# Mutations in a minibinder against a YchJ-like protein

The target is the YchJ-like middle NTF2-like domain-containing protein from Gammaproteobacteria.

Target sequence: MQSCECGHRKLWVNCCLPIIRGERQAITCEHLMRARFSAYVRRESSFLIRSWHPATRPPQLMIDPDIQWQHLEILSSKGGLGEQEGQVEFIATYLQDGREQTLHELSYFIRLQEAWHYFAPLPMPE

Starting binder sequence: MSEEKFSEEEIEELKRIFRQLDEIIPYLERSLKNGELVHGFGEPETEEWARFLIEQYEKFQALIQRIEKENQ

The two are predicted to dock like this:
Amino acid sequence: MQSCECGHRKLWVNCCLPIIRGERQAITCEHLMRARFSAYVRRESSFLIRSWHPATRPPQLMIDPDIQWQHLEILSSKGGLGEQEGQVEFIATYLQDGREQTLHELSYFIRLQEAWHYFAPLPMPE
Amino acid sequence: MSEEKFSEEEIEELKRIFRQLDEIIPYLERSLKNGELVHGFGEPETEEWARFLIEQYEKFQALIQRIEKENQ
């Protein structure tokens, strides 16, 4: 039995798929972060656009076909029920040109009309 | 120019967006200067997205200033 690529111990059909399909909303920004990672793996660009904050959404989203997302590790998160802002710190692993690379980001999320949206990266505190 | 009023909720939303962009902008400017690009989750980001965010900041700054002037 294979766990969801977002790193949760659930099957994908019970984890990220309902959120990506719009059948269920991400309750926390961590849930949204996991669903967005899964959307990059599965190239669900319409979900990525819908879950991007309008103020920061790039004018054009292209999922680079030469990047293969492999693994997501959530290091910390804040932002859940009743909150309007949240943060997720993560390390994601991807392949590019046959080389394994990592992305370490502190991502900021804003809740609009009861739905979490990705806003922008924040500077790492160091 | 006709006077438009923003609800308290709309003003707080705009201020929240502006505060967050205001915190990010020095980081973006420093990254562009150093040739270190800002990553948006899911993409190793190019300079283009960083410049777009700076443009959005300028838009929100102008809007906030207009609202504050109208409320004086």

All structures and effects described here are computed predictions, and no binding was measured.

1. F52E gives a much lower predicted affinity than the starting sequence, which remains the parent sequence. Phe52, on the binder's second helix, lies against the target loop at Thr56, Arg57 and Pro59. With glutamate there, the binder cannot be placed reliably. This loop probably suits a nonpolar ring better than a carboxylate, despite its arginine.

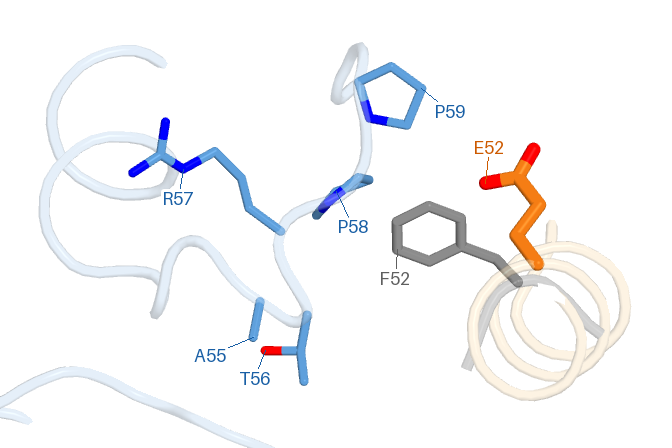
F52E beside target Thr56, Arg57 and Pro59, with the old side chain gray, the new one orange and target residues blue. Dashes in these pictures mark polar contacts in a single prediction; a bond that most other predictions lack is treated as absent in the text.

2. Q20M/I24F/F41V lowers predicted affinity and is dropped. On the binder's first helix, Gln20 hydrogen-bonds to target Tyr108, and Ile24 touches target Phe119 and Leu122. Binder Phe41 reaches from the connecting loop into a largely aromatic pocket that includes target Met33, Phe37, Tyr40 and Phe90. Valine may underfill it, but the new binding mode is uncertain and no mutation is isolated.

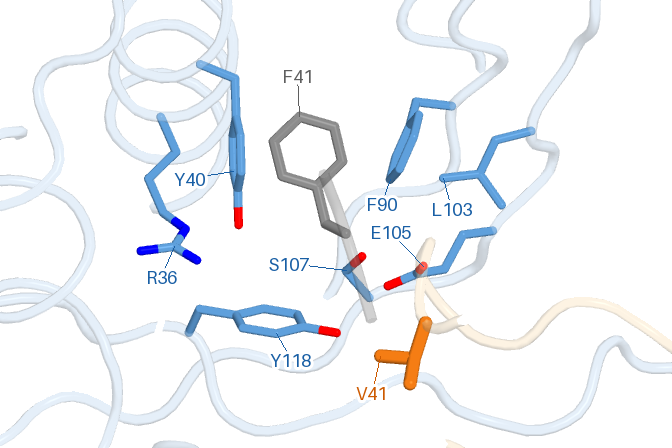
F41V, overlaid on the earlier pose, among target Arg36, Tyr40, Phe90 and Tyr118.

3. With E13L/L53I/F60L, predicted affinity is far lower, and the parent sequence stands. Binder Glu13 only grazes the target, while binder Leu53 and Phe60 meet target Thr56 and Ala55, respectively. No dependable complex emerges. Reshaping these nonpolar contacts may spoil the fit to the target loop, though the cause is unresolved.

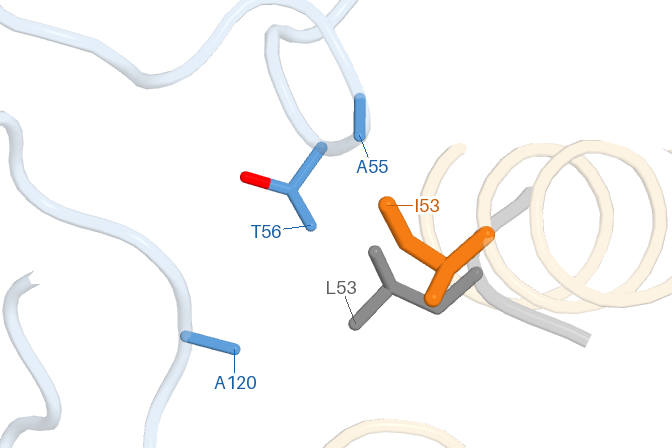
L53I near target Ala55, Thr56 and Ala120.

4. E23K raises predicted affinity and becomes the parent sequence. Glu23, on the binder's first helix, has no lasting contact, whereas lysine forms a salt bridge with target Glu85 and both touches and hydrogen-bonds to target Tyr108. A long, positive side chain seems to suit this acid and ring well enough to offset losses elsewhere, including binder Arg16's salt bridge to the same glutamate.

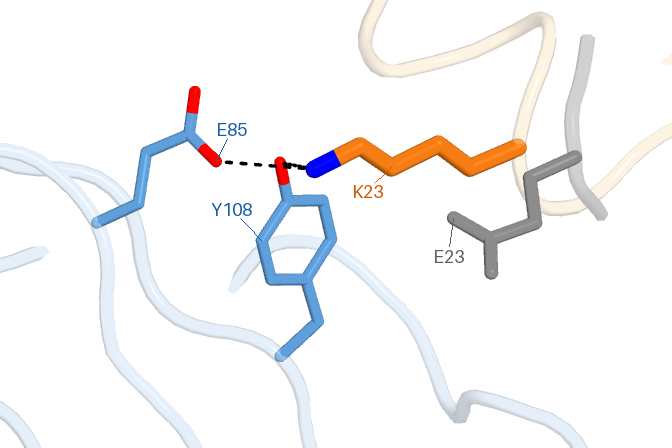
E23K with target Glu85 and Tyr108.

5. Q20L leaves predicted affinity about the same and is not kept. Leucine retains the glutamine's contacts with target Ile110 and Phe119 and also touches target Tyr108. The binder shifts, and the salt bridge to target Glu85 passes from binder Lys23 back to Arg16, so gains and losses may cancel.

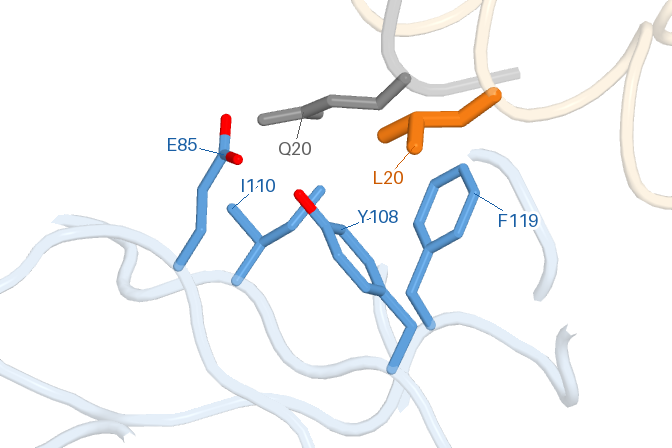
Q20L beside target Glu85, Tyr108, Ile110 and Phe119.

6. For G40F, predicted affinity is higher, and the mutation is carried forward. Gly40 in the binder's loop hardly reaches the target. Phenylalanine enters the pocket of target Met33, Phe37, Tyr40, Trp69, Phe90 and Leu103, taking over much of the site first held by binder Phe41. Binder His39 also gains hydrogen bonds to target Glu105 and Tyr118. Burial of the ring and better seating of its neighbor probably both contribute.

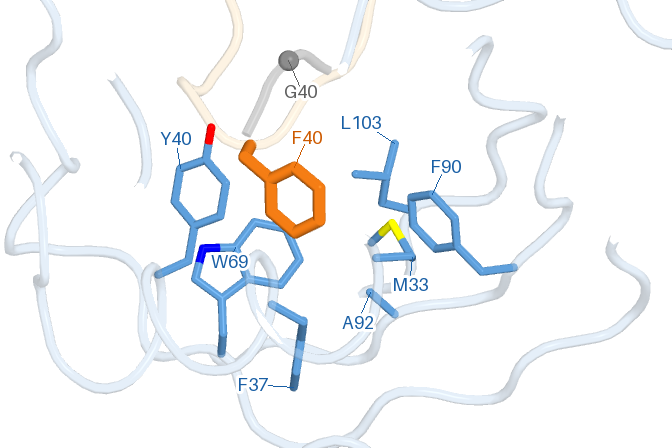
G40F, with the old binder overlaid on the new pose, among target Met33, Phe37, Tyr40, Trp69 and Phe90.

7. Q20Y/L21A/K23S sharply lowers predicted affinity and is discarded. Binder Tyr20 hydrogen-bonds to target Gln87, where glutamine bonded to Glu85. Binder Ala21 loses the leucine's contact with target Phe119, and Ser23 trades the lysine's bonds to target Glu85 and Tyr108 for contact with Pro123. Any of these losses could matter, and a new salt bridge from binder Arg19 to target Glu85 does not make up for them.

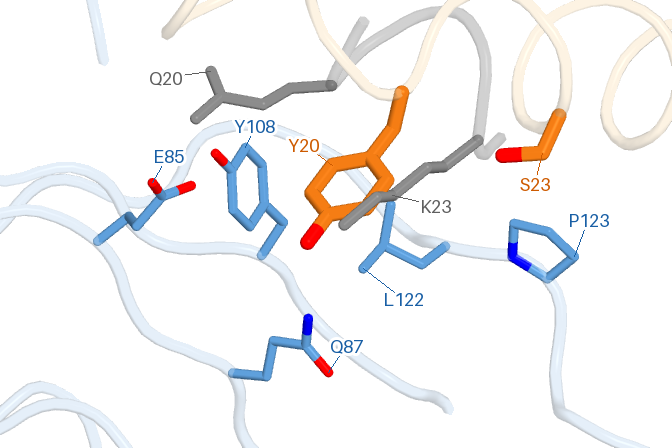
Q20Y/K23S, with the old binder overlaid on the new pose, near target Glu85, Gln87, Tyr108 and Pro123.

8. Q20I has lower predicted affinity than the parent sequence, which is retained. Isoleucine still touches target Tyr108 and Phe119 but loses Ile110 and the hydrogen bond to Glu85. The binder moves, and its Lys23 lets go of both partners. Since leucine is tolerated in an earlier background, isoleucine's branching near the backbone may matter more than its lack of polarity.

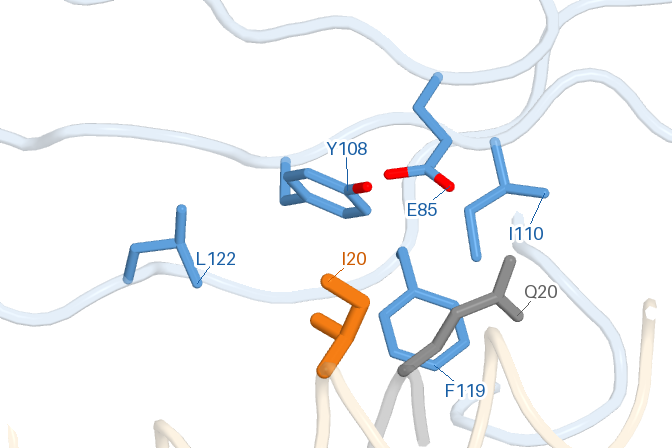
Q20I among target Glu85, Tyr108, Ile110 and Phe119.

9. F52R lowers predicted affinity and is set aside. The ring's contact with target Pro59 gives way to a hydrogen bond with the backbone of target Arg57, while binder His39 loses its bonds to target Glu105 and Tyr118. As with glutamate, a charged side chain appears to be a poor substitute for nonpolar contact here.

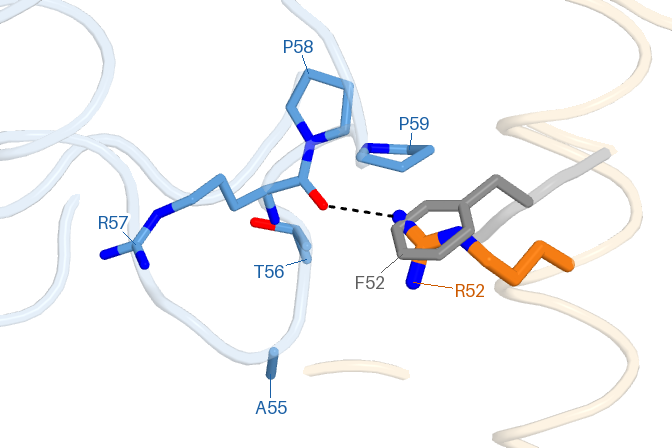
F52R along target Thr56, Arg57, Pro58 and Pro59.

10. With K23E/Y27F/L53P, predicted affinity falls steeply, so the parent sequence stays. The complex is too uncertain to interpret. Binder Lys23's charge pairing with target Glu85 is no longer possible, and proline may distort the second helix where binder Leu53 meets target Thr56. The effect of removing the hydroxyl from binder Tyr27, which touches target Pro123, cannot be separated out.

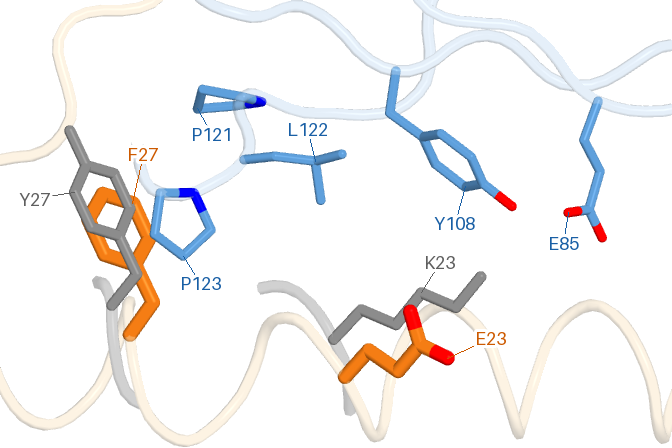
K23E/Y27F near target Glu85, Tyr108 and Pro123.

11. Y27E/F41L/W49F yields far lower predicted affinity and is not adopted. In the parent sequence, binder Tyr27 touches target Pro123, and binder Phe41 now rests against target Trp52 and Leu61. Binder Trp49 nestles among target Trp52, Pro58, Tyr118, Ala120 and Pro121 and hydrogen-bonds to the backbone of Thr56. Phenylalanine is smaller and cannot donate that bond, making W49F a plausible cause, but three rings change together and no reliable placement results.

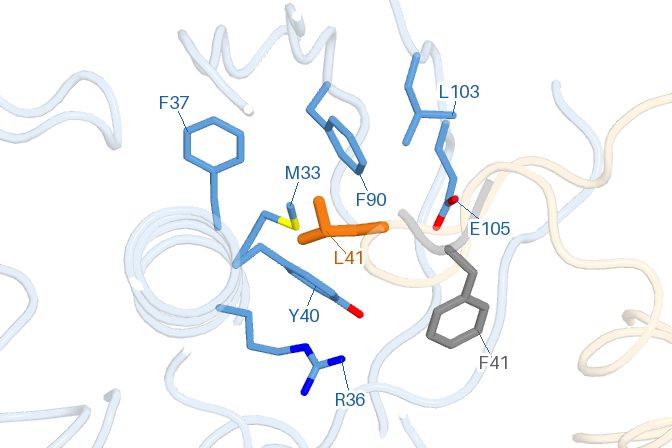
F41L, overlaid on the earlier pose, with target Met33, Phe37, Tyr40 and Phe90.

12. I24V/V38L/F41R gives higher predicted affinity, and all three mutations join the parent sequence. Binder Val24 keeps the isoleucine's contacts with target Phe119 and Ala120. Binder Leu38 loses the valine's contact with target Leu103, and Arg41 meets target Pro58 in place of Trp52 and Leu61. Meanwhile, binder His39 gains contact with target Met33 and Tyr40 and a hydrogen bond to Arg36. The benefit may therefore come indirectly from a better-seated loop, though no single mutation can be credited.

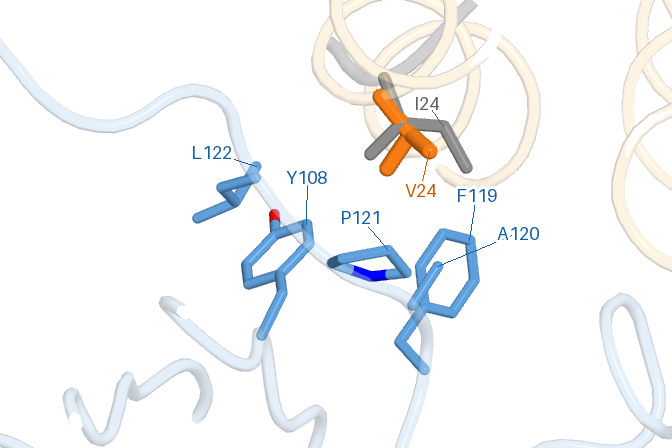
I24V beside target Phe119 and Ala120.

13. For Q20E/L37M/H39G, predicted affinity is much lower, and the design is dropped. Binder Glu20 puts a negative charge near target Glu85. Binder Gly39 keeps a backbone hydrogen bond to target Glu105 but loses the histidine's packing and its side-chain bonds to target Arg36, Glu105 and Tyr118. Both changes are likely costs, which binder Met37's firmer contact with target Trp69, Tyr94 and Leu103 does not repay.

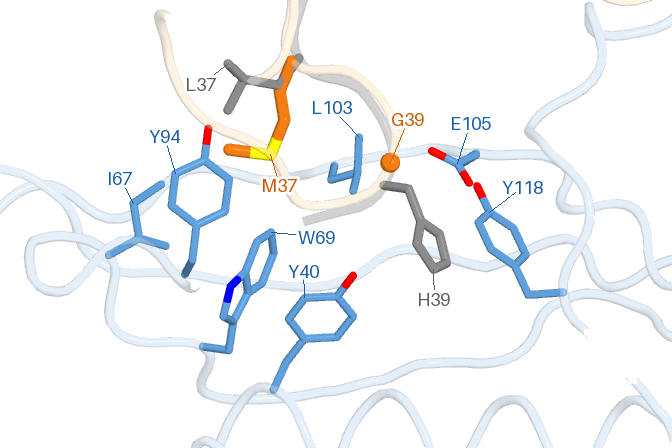
L37M/H39G among target Trp69, Tyr94, Leu103, Glu105 and Tyr118.

14. Q20E/L37F/E45Q leaves predicted affinity far below that of the parent sequence, which is kept. Binder Glu20 preserves the glutamine's packing but replaces its hydrogen bond to target Glu85 with probable repulsion. Binder Phe37 finds no stable partner, and Gln45 loosens the contact with target Met62. Two large drops share Q20E, which suggests a charge clash without isolating it.

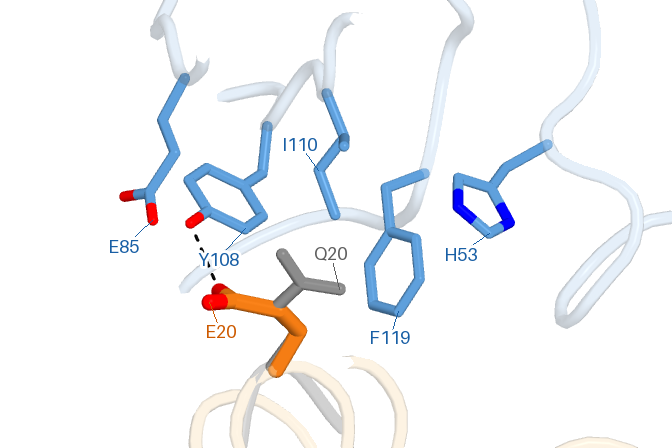
Q20E with target Glu85, Tyr108, Ile110 and Phe119.

15. Q20R results in lower predicted affinity and is not carried forward. Arginine keeps the contacts with target Tyr108, Ile110 and Phe119 and turns the hydrogen bond to Glu85 into a salt bridge. These contacts do not explain the decline.

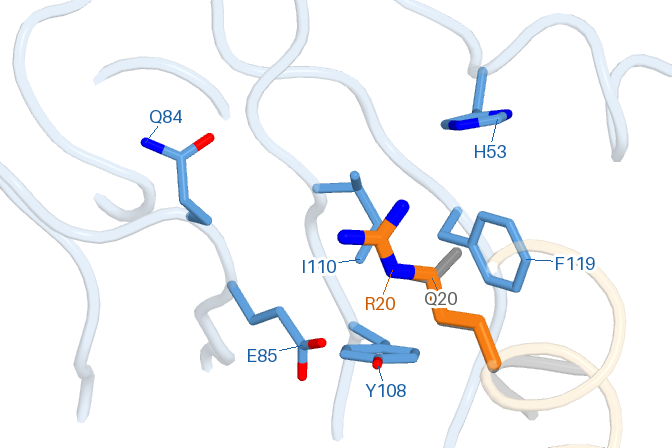
Q20R near target Glu85, Tyr108, Ile110 and Phe119.

16. Q20M/L38P/F52W lowers predicted affinity, leaving the parent sequence in place. Binder Met20 keeps the packing but lacks the hydrogen bond to target Glu85, and binder Pro38 makes no lasting contact. Binder Trp52 covers more of the target loop, adding Arg57 and Pro58. However, the binder shifts, and its His39 loses target Met33, Arg36 and Tyr40, which may outweigh the larger ring's gains.

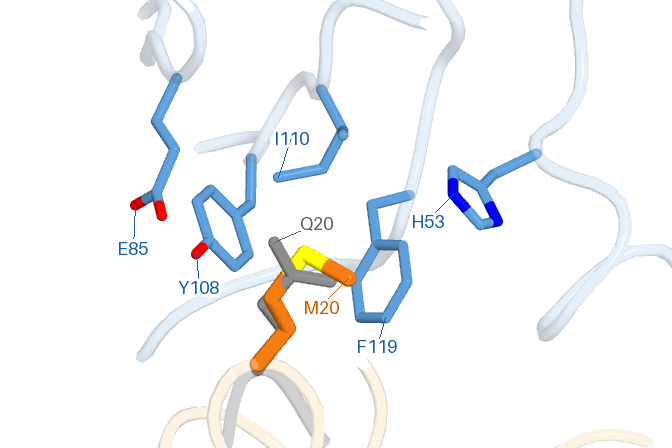
Q20M beside target Glu85, Tyr108, Ile110 and Phe119.

Design 12 is the best overall. It carries E23K/I24V/V38L/G40F/F41R, with a confidently modelled interface and much higher predicted affinity than the start.

Final binder sequence: MSEEKFSEEEIEELKRIFRQLDKVIPYLERSLKNGELLHFRGEPETEEWARFLIEQYEKFQALIQRIEKENQ

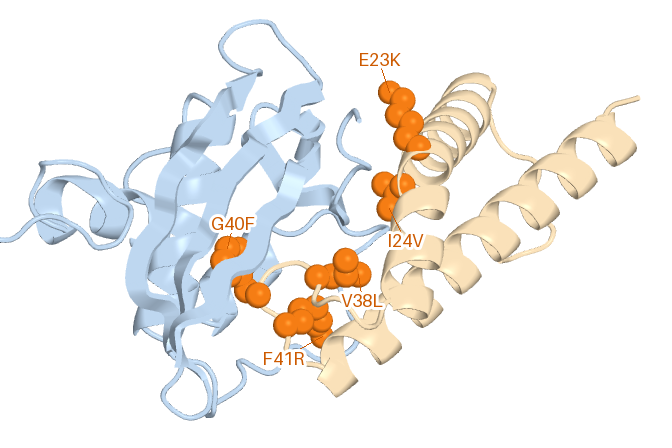
The final complex, with the target pale blue, the binder pale orange and the side chains changed by E23K/I24V/V38L/G40F/F41R as orange spheres.

In the binder's loop, the predictions favor phenylalanine at position 40 to fill the target's aromatic pocket, and histidine at 39 to hydrogen-bond with target Arg36, Glu105 and Tyr118. Once the pocket is filled, binder position 41 need not be aromatic.

On the first helix, they favor lysine at 23 and neutral glutamine at 20, both facing target Glu85 and Tyr108. The best design also keeps nonpolar side chains at 21 and 24 against target Phe119, and tyrosine at 27 against target Pro123. On the second helix, they favor phenylalanine at 52 against target Pro59, along with tryptophan at 49 and leucine at 53, although those two are only changed in combination.

The predictions argue against charged side chains at binder position 52, isoleucine or arginine at 20, and acids facing target Glu85. Less directly, they disfavor proline within the second helix and mutations that unseat binder His39.